A binder for this site on a YCII-related domain-containing protein from Pseudomonadota has to cover a chemically mixed surface. Aromatic rings on strands and loops lie among aspartates, lysines and small polar residues, so the problem is to bury greasy surface without leaving polar groups stranded away from water. All the structures and binding effects described here come from computation, not experiment.

The target sequence: MPWMVETYDKFDCAELRNRIRPAHLDYLEAHKGILLACGAKIDDEGKTASGGLYLLDLETREDAQSFIEQDPFYQEGLFARVFVTRWRKAYLNGFNTLNED

The starting design, a 64-residue minibinder: VSEEERRESLPEVYWKVNYLVERGRPEEGARLMERALEGAEDTDLAEFQREAARELRAYIASRQ

Co-folded model of the target and the binder:
């Protein structure tokens, strides 16, 4: 049962984000089997990232919370806030998933 | 786009504030965030952003 994790970065942490980003990307690659999608939230001008969105194929809220808590971004104190919400698949990469188990 | 369109959503505003702070314009960011919070519903997101706005104002004041 998919979960959505939405994160918000602390202000003035672009240098910290850049420093940790390699470890964060390694973490994502190591868990790619449960990542339906993920990415950074950016402004309309495309230069400033503040938080991210993760769509996780995990069983419980607790599993999703544990996943984000082990993310190097979380462990190094980048996030000001994390929200975890139950999510239902409809379309992924342009494919209708409503009839999939 | 009419001038009577609703204000940007709180998530959109937070992104813009982050951008403004990163560019050395924290006072503009604080005003933008405070304006967006006027009349906002009492949600967890709004509560978080009110705290963030107060912290940003404290930061600005400490630099004067």
């Amino acid at each position: 049962m998919p979960w959505m994790v939405e994160t918000y970065d602390k202000f003035d942490c672009a240098e910290l984000r850049n420093r940790i980003r390699p470890a964060h990307l390694d973490y994502l690659e190591a868990h790619k089997g449960i990542l339906l999608a993920c990415g950074a939230k950016i402004d309309d001008e495309g230069k400033t990232a503040s938080g991210g969105l993760y769509l996780l194929d995990l069983e419980t809220r607790e599993d999703a919370q544990s996943f984000i808590e082990q993310d190097p971004f979380y462990q190094e104190g980048l996030f000001a806030r994390v929200f975890v919400t139950r999510w239902r698949k409809a379309y992924l990469n342009g494919f209708n998933t409503l009839n999939e188990d | 786009v009419s001038e009577e369109e609703r204000r940007e959503s709180l998530p959109e505003v937070y992104w813009k504030v982050n951008y403004l702070v990163e560019r050395g314009r924290p006072e503009e960011g604080a005003r933008l965030m405070e304006r967006a919070l006027e009349g906002a519903e009492d949600t967890d997101l709004a509560e978080f952003q009110r705290e963030a706005a107060r912290e940003l104002r404290a930061y600005i004041a400490s630099r004067q």

The binder's first helix brings Tyr14, Trp15, Val17, Asn18 and Glu22 to the interface, the second supplies Met33, and the third Leu45 and Phe48. Each trial makes one change to the template, meaning the best design so far.

The first trial changes Met33 to Trp, and the variant is expected to be a much weaker binder. Methionine reaches from the second helix to lie against the target's Phe11. With tryptophan, no reliable bound arrangement emerges, perhaps because a rigid double ring cannot fit where a slender chain does.

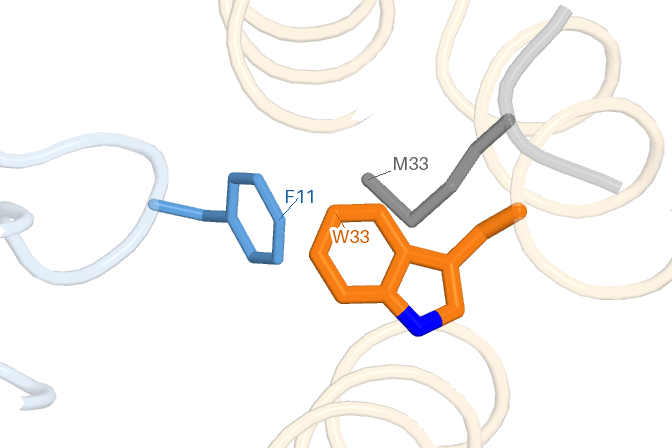
Met33 to Trp beside the target's Phe11, with the old side chain gray, the new one orange and target residues blue. Here and below, any dashes link polar atoms that lie close in one sampled model; some don't hold up in repeat predictions, and the text doesn't count them.

Ala52 to Met, in the third helix, comes out behind in the prediction. Alanine only grazes the target's Phe11, whereas methionine presses against both Phe11 and Ala80. The added contact does not pay off, possibly because the longer chain crowds its neighbors.

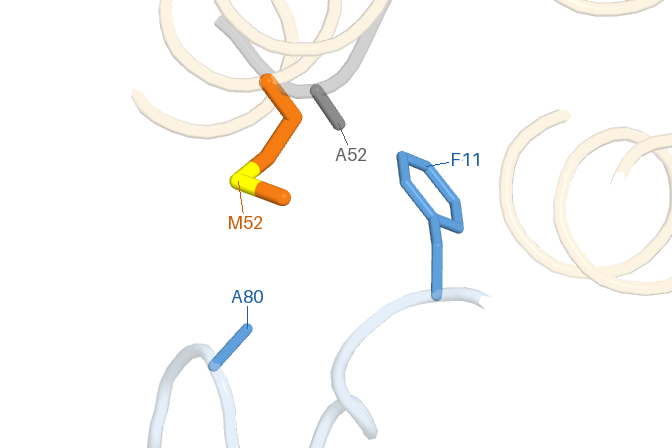
Ala52 to Met, with the target's Phe11 and Ala80.

Changing Trp15 to Leu is predicted to boost binding. Tryptophan lies across the target's Ile42, Asp43 and Ser50, while leucine keeps Ser50 and meets Lys41 instead of the other two. A smaller side chain may let the first helix settle more comfortably against this partly polar patch. The Leu15 design becomes the template.

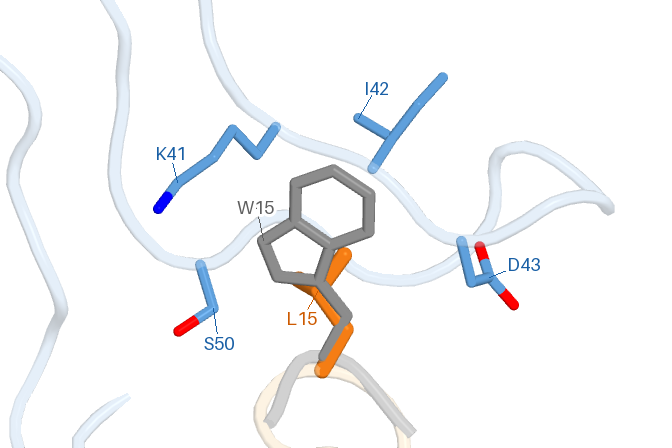
Trp15 to Leu, with the target's Lys41, Ile42, Asp43 and Ser50.

With Phe48 changed to Leu, the design scores far below the template in the prediction. The phenyl ring rests on the target's Tyr8, Ala80 and Arg81, and the leucine variant has no trustworthy pose. Hydrophobicity alone seems insufficient here, as leucine lacks the ring's reach and flat face.

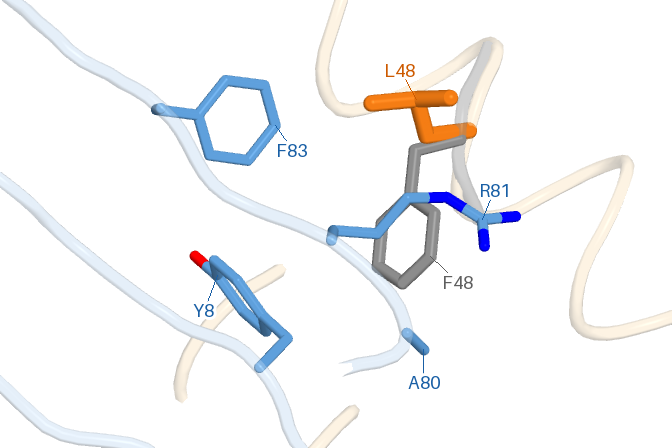
Phe48 to Leu, with the target's Tyr8, Ala80, Arg81 and Phe83.

Asp44 to Glu leaves predicted binding essentially unchanged. Aspartate in this third-helix position just brushes the target's Phe83, and glutamate skims Arg81 as well. The charge is the same and both contacts are marginal, which likely explains the tie. The template keeps Asp44.

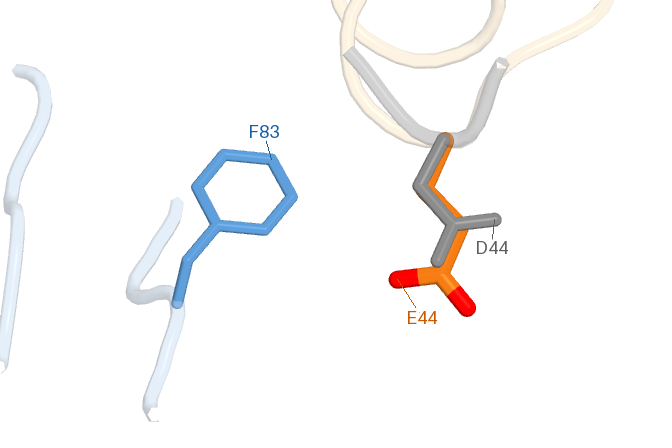
Asp44 to Glu, with the target's Phe83.

Met33 to Glu is predicted to diminish binding sharply. The nonpolar contact with the target's Phe11 goes, and no convincing complex is found. Glutamate is close to methionine in length, but its charge is costly to bury. Together with the tryptophan result, this suggests the position needs to be both slim and nonpolar.

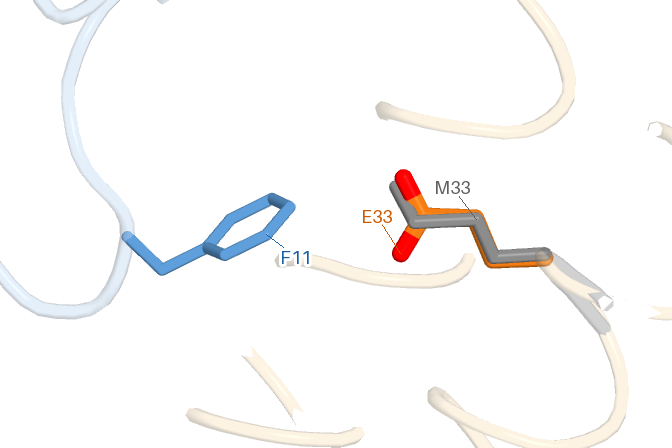
Met33 to Glu, with the variant laid onto the earlier design's pose beside the target's Phe11.

Leu45 to Tyr is expected to make a weaker binder. Leucine sits against the target's Tyr8 and Phe83. Tyrosine keeps both partners and adds a hydrogen bond to Tyr8, but that bond may not repay the cost of fitting a stiff ring and taking its hydroxyl out of water.

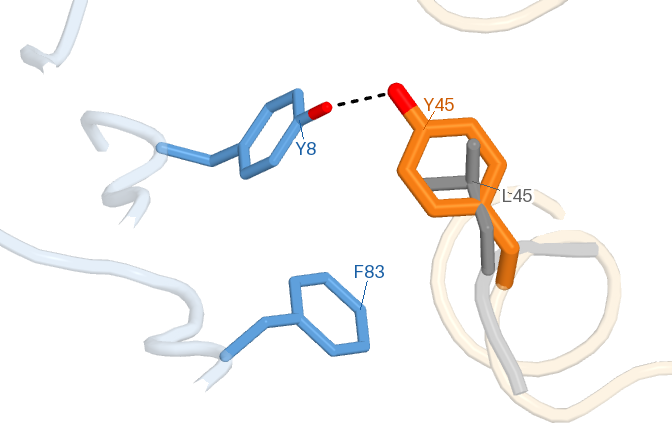
Leu45 to Tyr, with the target's Tyr8 and Phe83.

In the first helix, Pro11 to Phe comes out far behind in the prediction. Proline makes only glancing contact with the target's Tyr8, while phenylalanine lies against Tyr8 and Glu6. The contacts alone do not explain the loss, though bulk next to a carboxylate or an altered start to the helix could contribute.

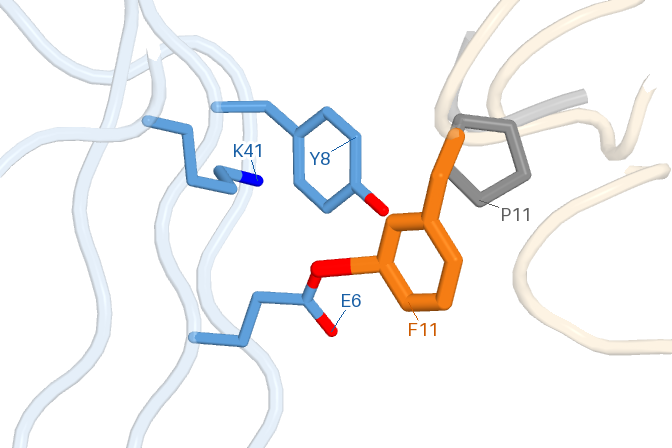
Pro11 to Phe, with the target's Glu6, Tyr8 and Lys41.

The trial of Phe48 to Tyr gives a large drop in predicted binding. Only a hydroxyl is added to the ring that meets the target's Tyr8, Ala80 and Arg81, yet the binder can no longer be placed with confidence. The ring's tip may have neither spare room nor a polar partner.

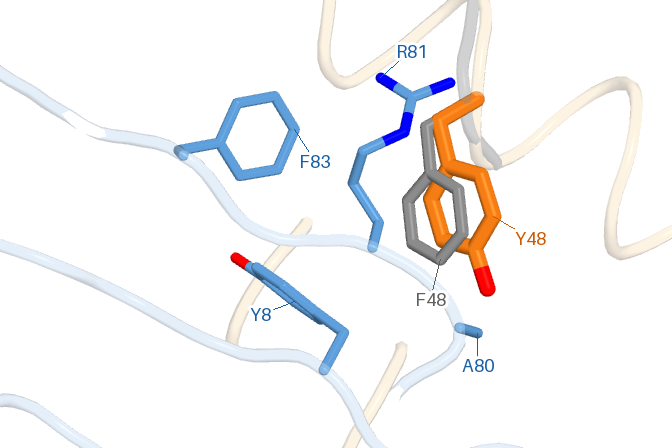
Phe48 to Tyr, with the target's Tyr8, Ala80, Arg81 and Phe83.

Changing Tyr14 to Glu yields what is expected to be a far weaker binder. Tyrosine does two jobs, contacting the target's Tyr8 and Phe11 and hydrogen bonding to the backbone of Asp9. The glutamate variant has no dependable pose, plausibly because it gives up the ring and brings negative charge toward an aspartate.

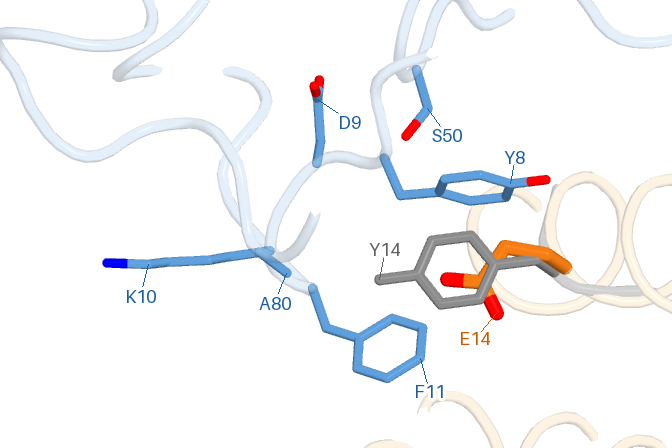
Tyr14 to Glu, with target residues including Tyr8, Asp9 and Phe11.

Leu56 to Phe scores well below the template in the prediction. Leucine reaches the target's Phe11 from the third helix, and with phenylalanine the binding mode becomes uncertain. Pairing two rings can be favorable, but the space here is probably too tight.

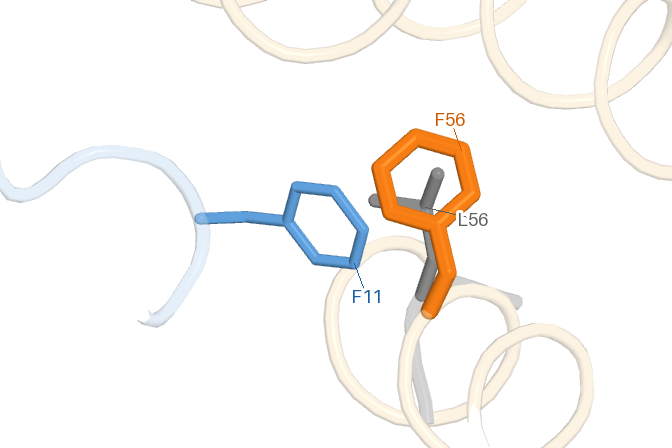
Leu56 to Phe, with the target's Phe11.

Phe48 to Asp is predicted to weaken binding greatly, and no credible pose remains. A carboxylate might in principle pair with the target's Arg81, but aspartate is short and cannot replace the ring's nonpolar contact with Tyr8 and Ala80.

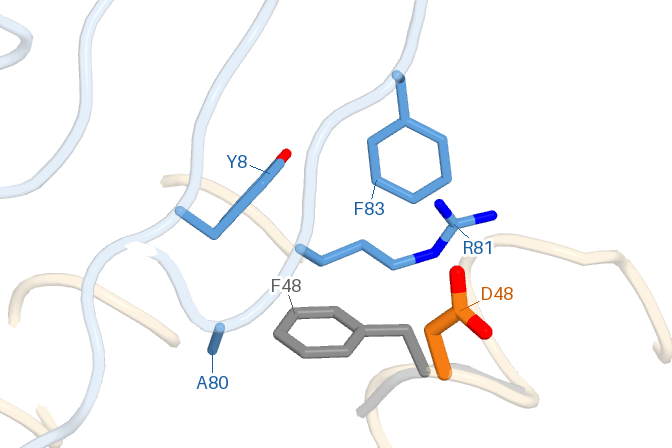
Phe48 to Asp, with the variant laid onto the earlier design's pose by the target's Tyr8, Ala80, Arg81 and Phe83.

Val17 to Ile also lands far behind in the prediction. Both side chains touch the target's Phe11, so the contacts offer no explanation. One inference is that the fit around that ring is too close for even one extra carbon.

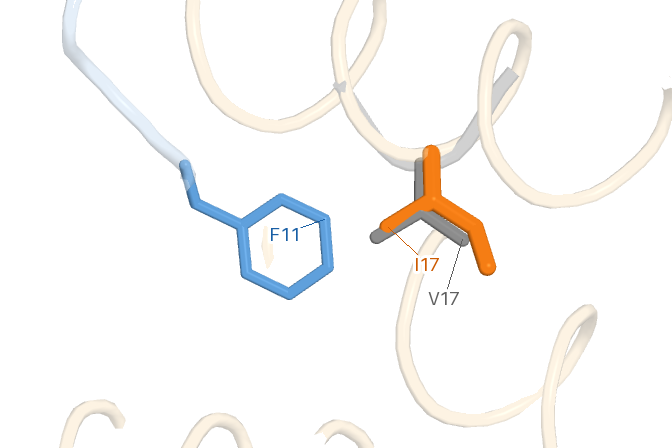
Val17 to Ile, with the target's Phe11.

With Phe48 changed to Lys, the design is expected to bind much more weakly, and again it cannot be positioned reliably. Lysine would bring positive charge near the target's Arg81 while removing the ring from Tyr8. Leucine, tyrosine and both charges fare badly here, pointing to a need for a flat, wholly nonpolar side chain.

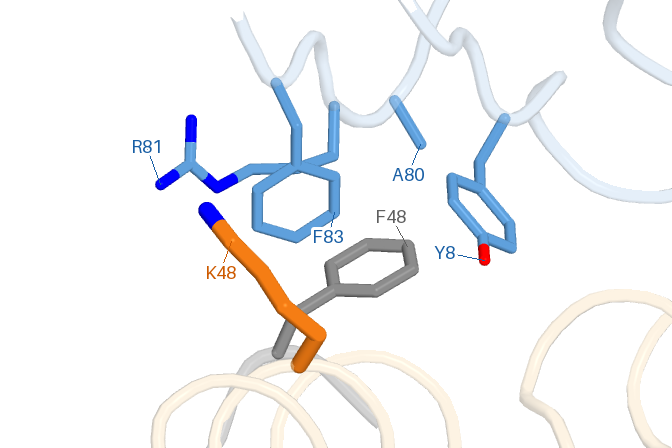
Phe48 to Lys, with the variant laid onto the earlier design's pose by the target's Tyr8, Ala80, Arg81 and Phe83.

Asn18 to His comes out ahead in the prediction. In the template, asparagine touches the target's Phe11 and Ser50 and hydrogen bonds to Ser50. Histidine still touches both, but trades that bond for one to the backbone of Asp9, a residue it also leans on. A polar ring seems suited to this border between aromatic and polar surface.

Meanwhile the binder's Leu15 leaves the target's Lys41 and picks up Ile42, Asp43 and Thr48, so some of the benefit may come from the helix reseating. His18 joins Leu15 in the template.

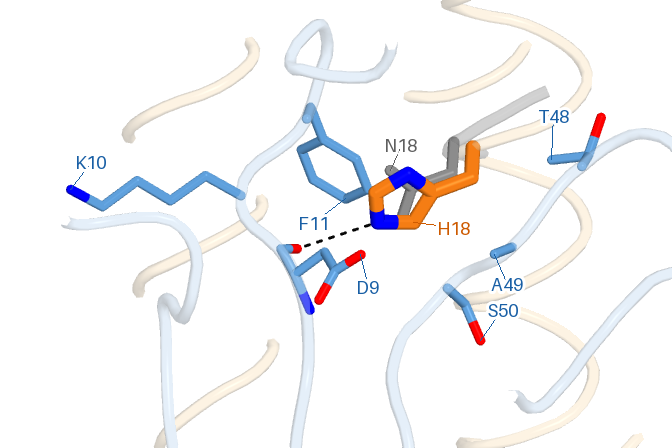
Asn18 to His, with target residues including Asp9, Phe11 and Ser50.

Leu45 to Met is expected to give a stronger binder. Methionine has the same target partners as leucine, Tyr8 and Phe83, and the binder's Phe48 now reaches Phe83 too. An unbranched, flexible chain may adapt to these rings better than leucine or the bulkier tyrosine, letting its neighbor move closer. Met45 is carried forward.

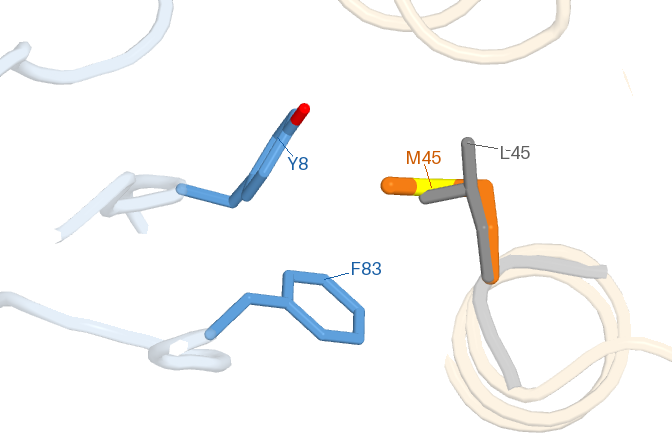
Leu45 to Met, with the target's Tyr8 and Phe83.

The best design overall therefore combines Trp15 to Leu, Asn18 to His and Leu45 to Met. It is predicted to bind far better than the starting design, and its interface is modelled with confidence.

Its sequence: VSEEERRESLPEVYLKVHYLVERGRPEEGARLMERALEGAEDTDMAEFQREAARELRAYIASRQ

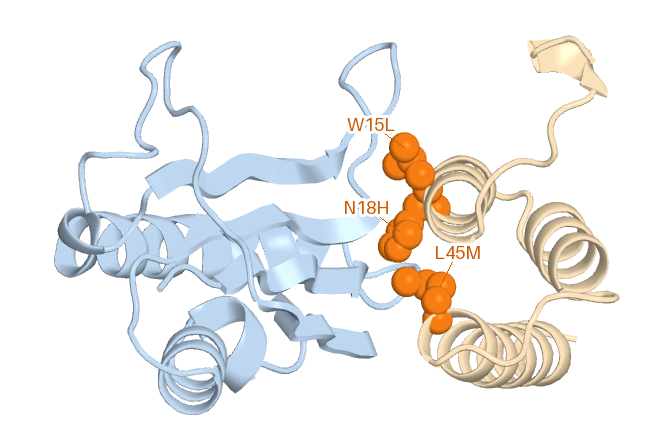
The final complex, with the target pale blue, the binder pale orange and the side chains that differ from the start as orange spheres.

What the predictions favor on this target is a close fit around its aromatic residues. The target's Phe11 is surrounded by the binder's Tyr14, Val17, His18, Met33 and Leu56. Positions 17, 33 and 56 do best with their original aliphatic side chains, and nearby position 52 with alanine. Position 14 favors tyrosine over an acid, and position 18 favors histidine, both offering a ring and a hydrogen bond to the target's Asp9 backbone.

The target's Tyr8, Ala80, Arg81 and Phe83 form the other main patch, where the predictions call for phenylalanine at binder position 48 and flexible methionine at 45. At position 15, leucine is preferred to tryptophan beside the target's Ile42, Asp43 and Ser50. Around the edge, the binder's Glu22 and Arg23 hydrogen bond to the target's Thr48, and its Tyr59 to Asp12, though no trial tests their worth.

The predictions argue against enlarging the aliphatic residues around the target's Phe11, against charge at binder positions 14, 33 and 48, against tyrosine at 45 or 48, and against phenylalanine in place of Pro11. An extra contact or hydrogen bond appears to help only when the side chain that makes it also fits.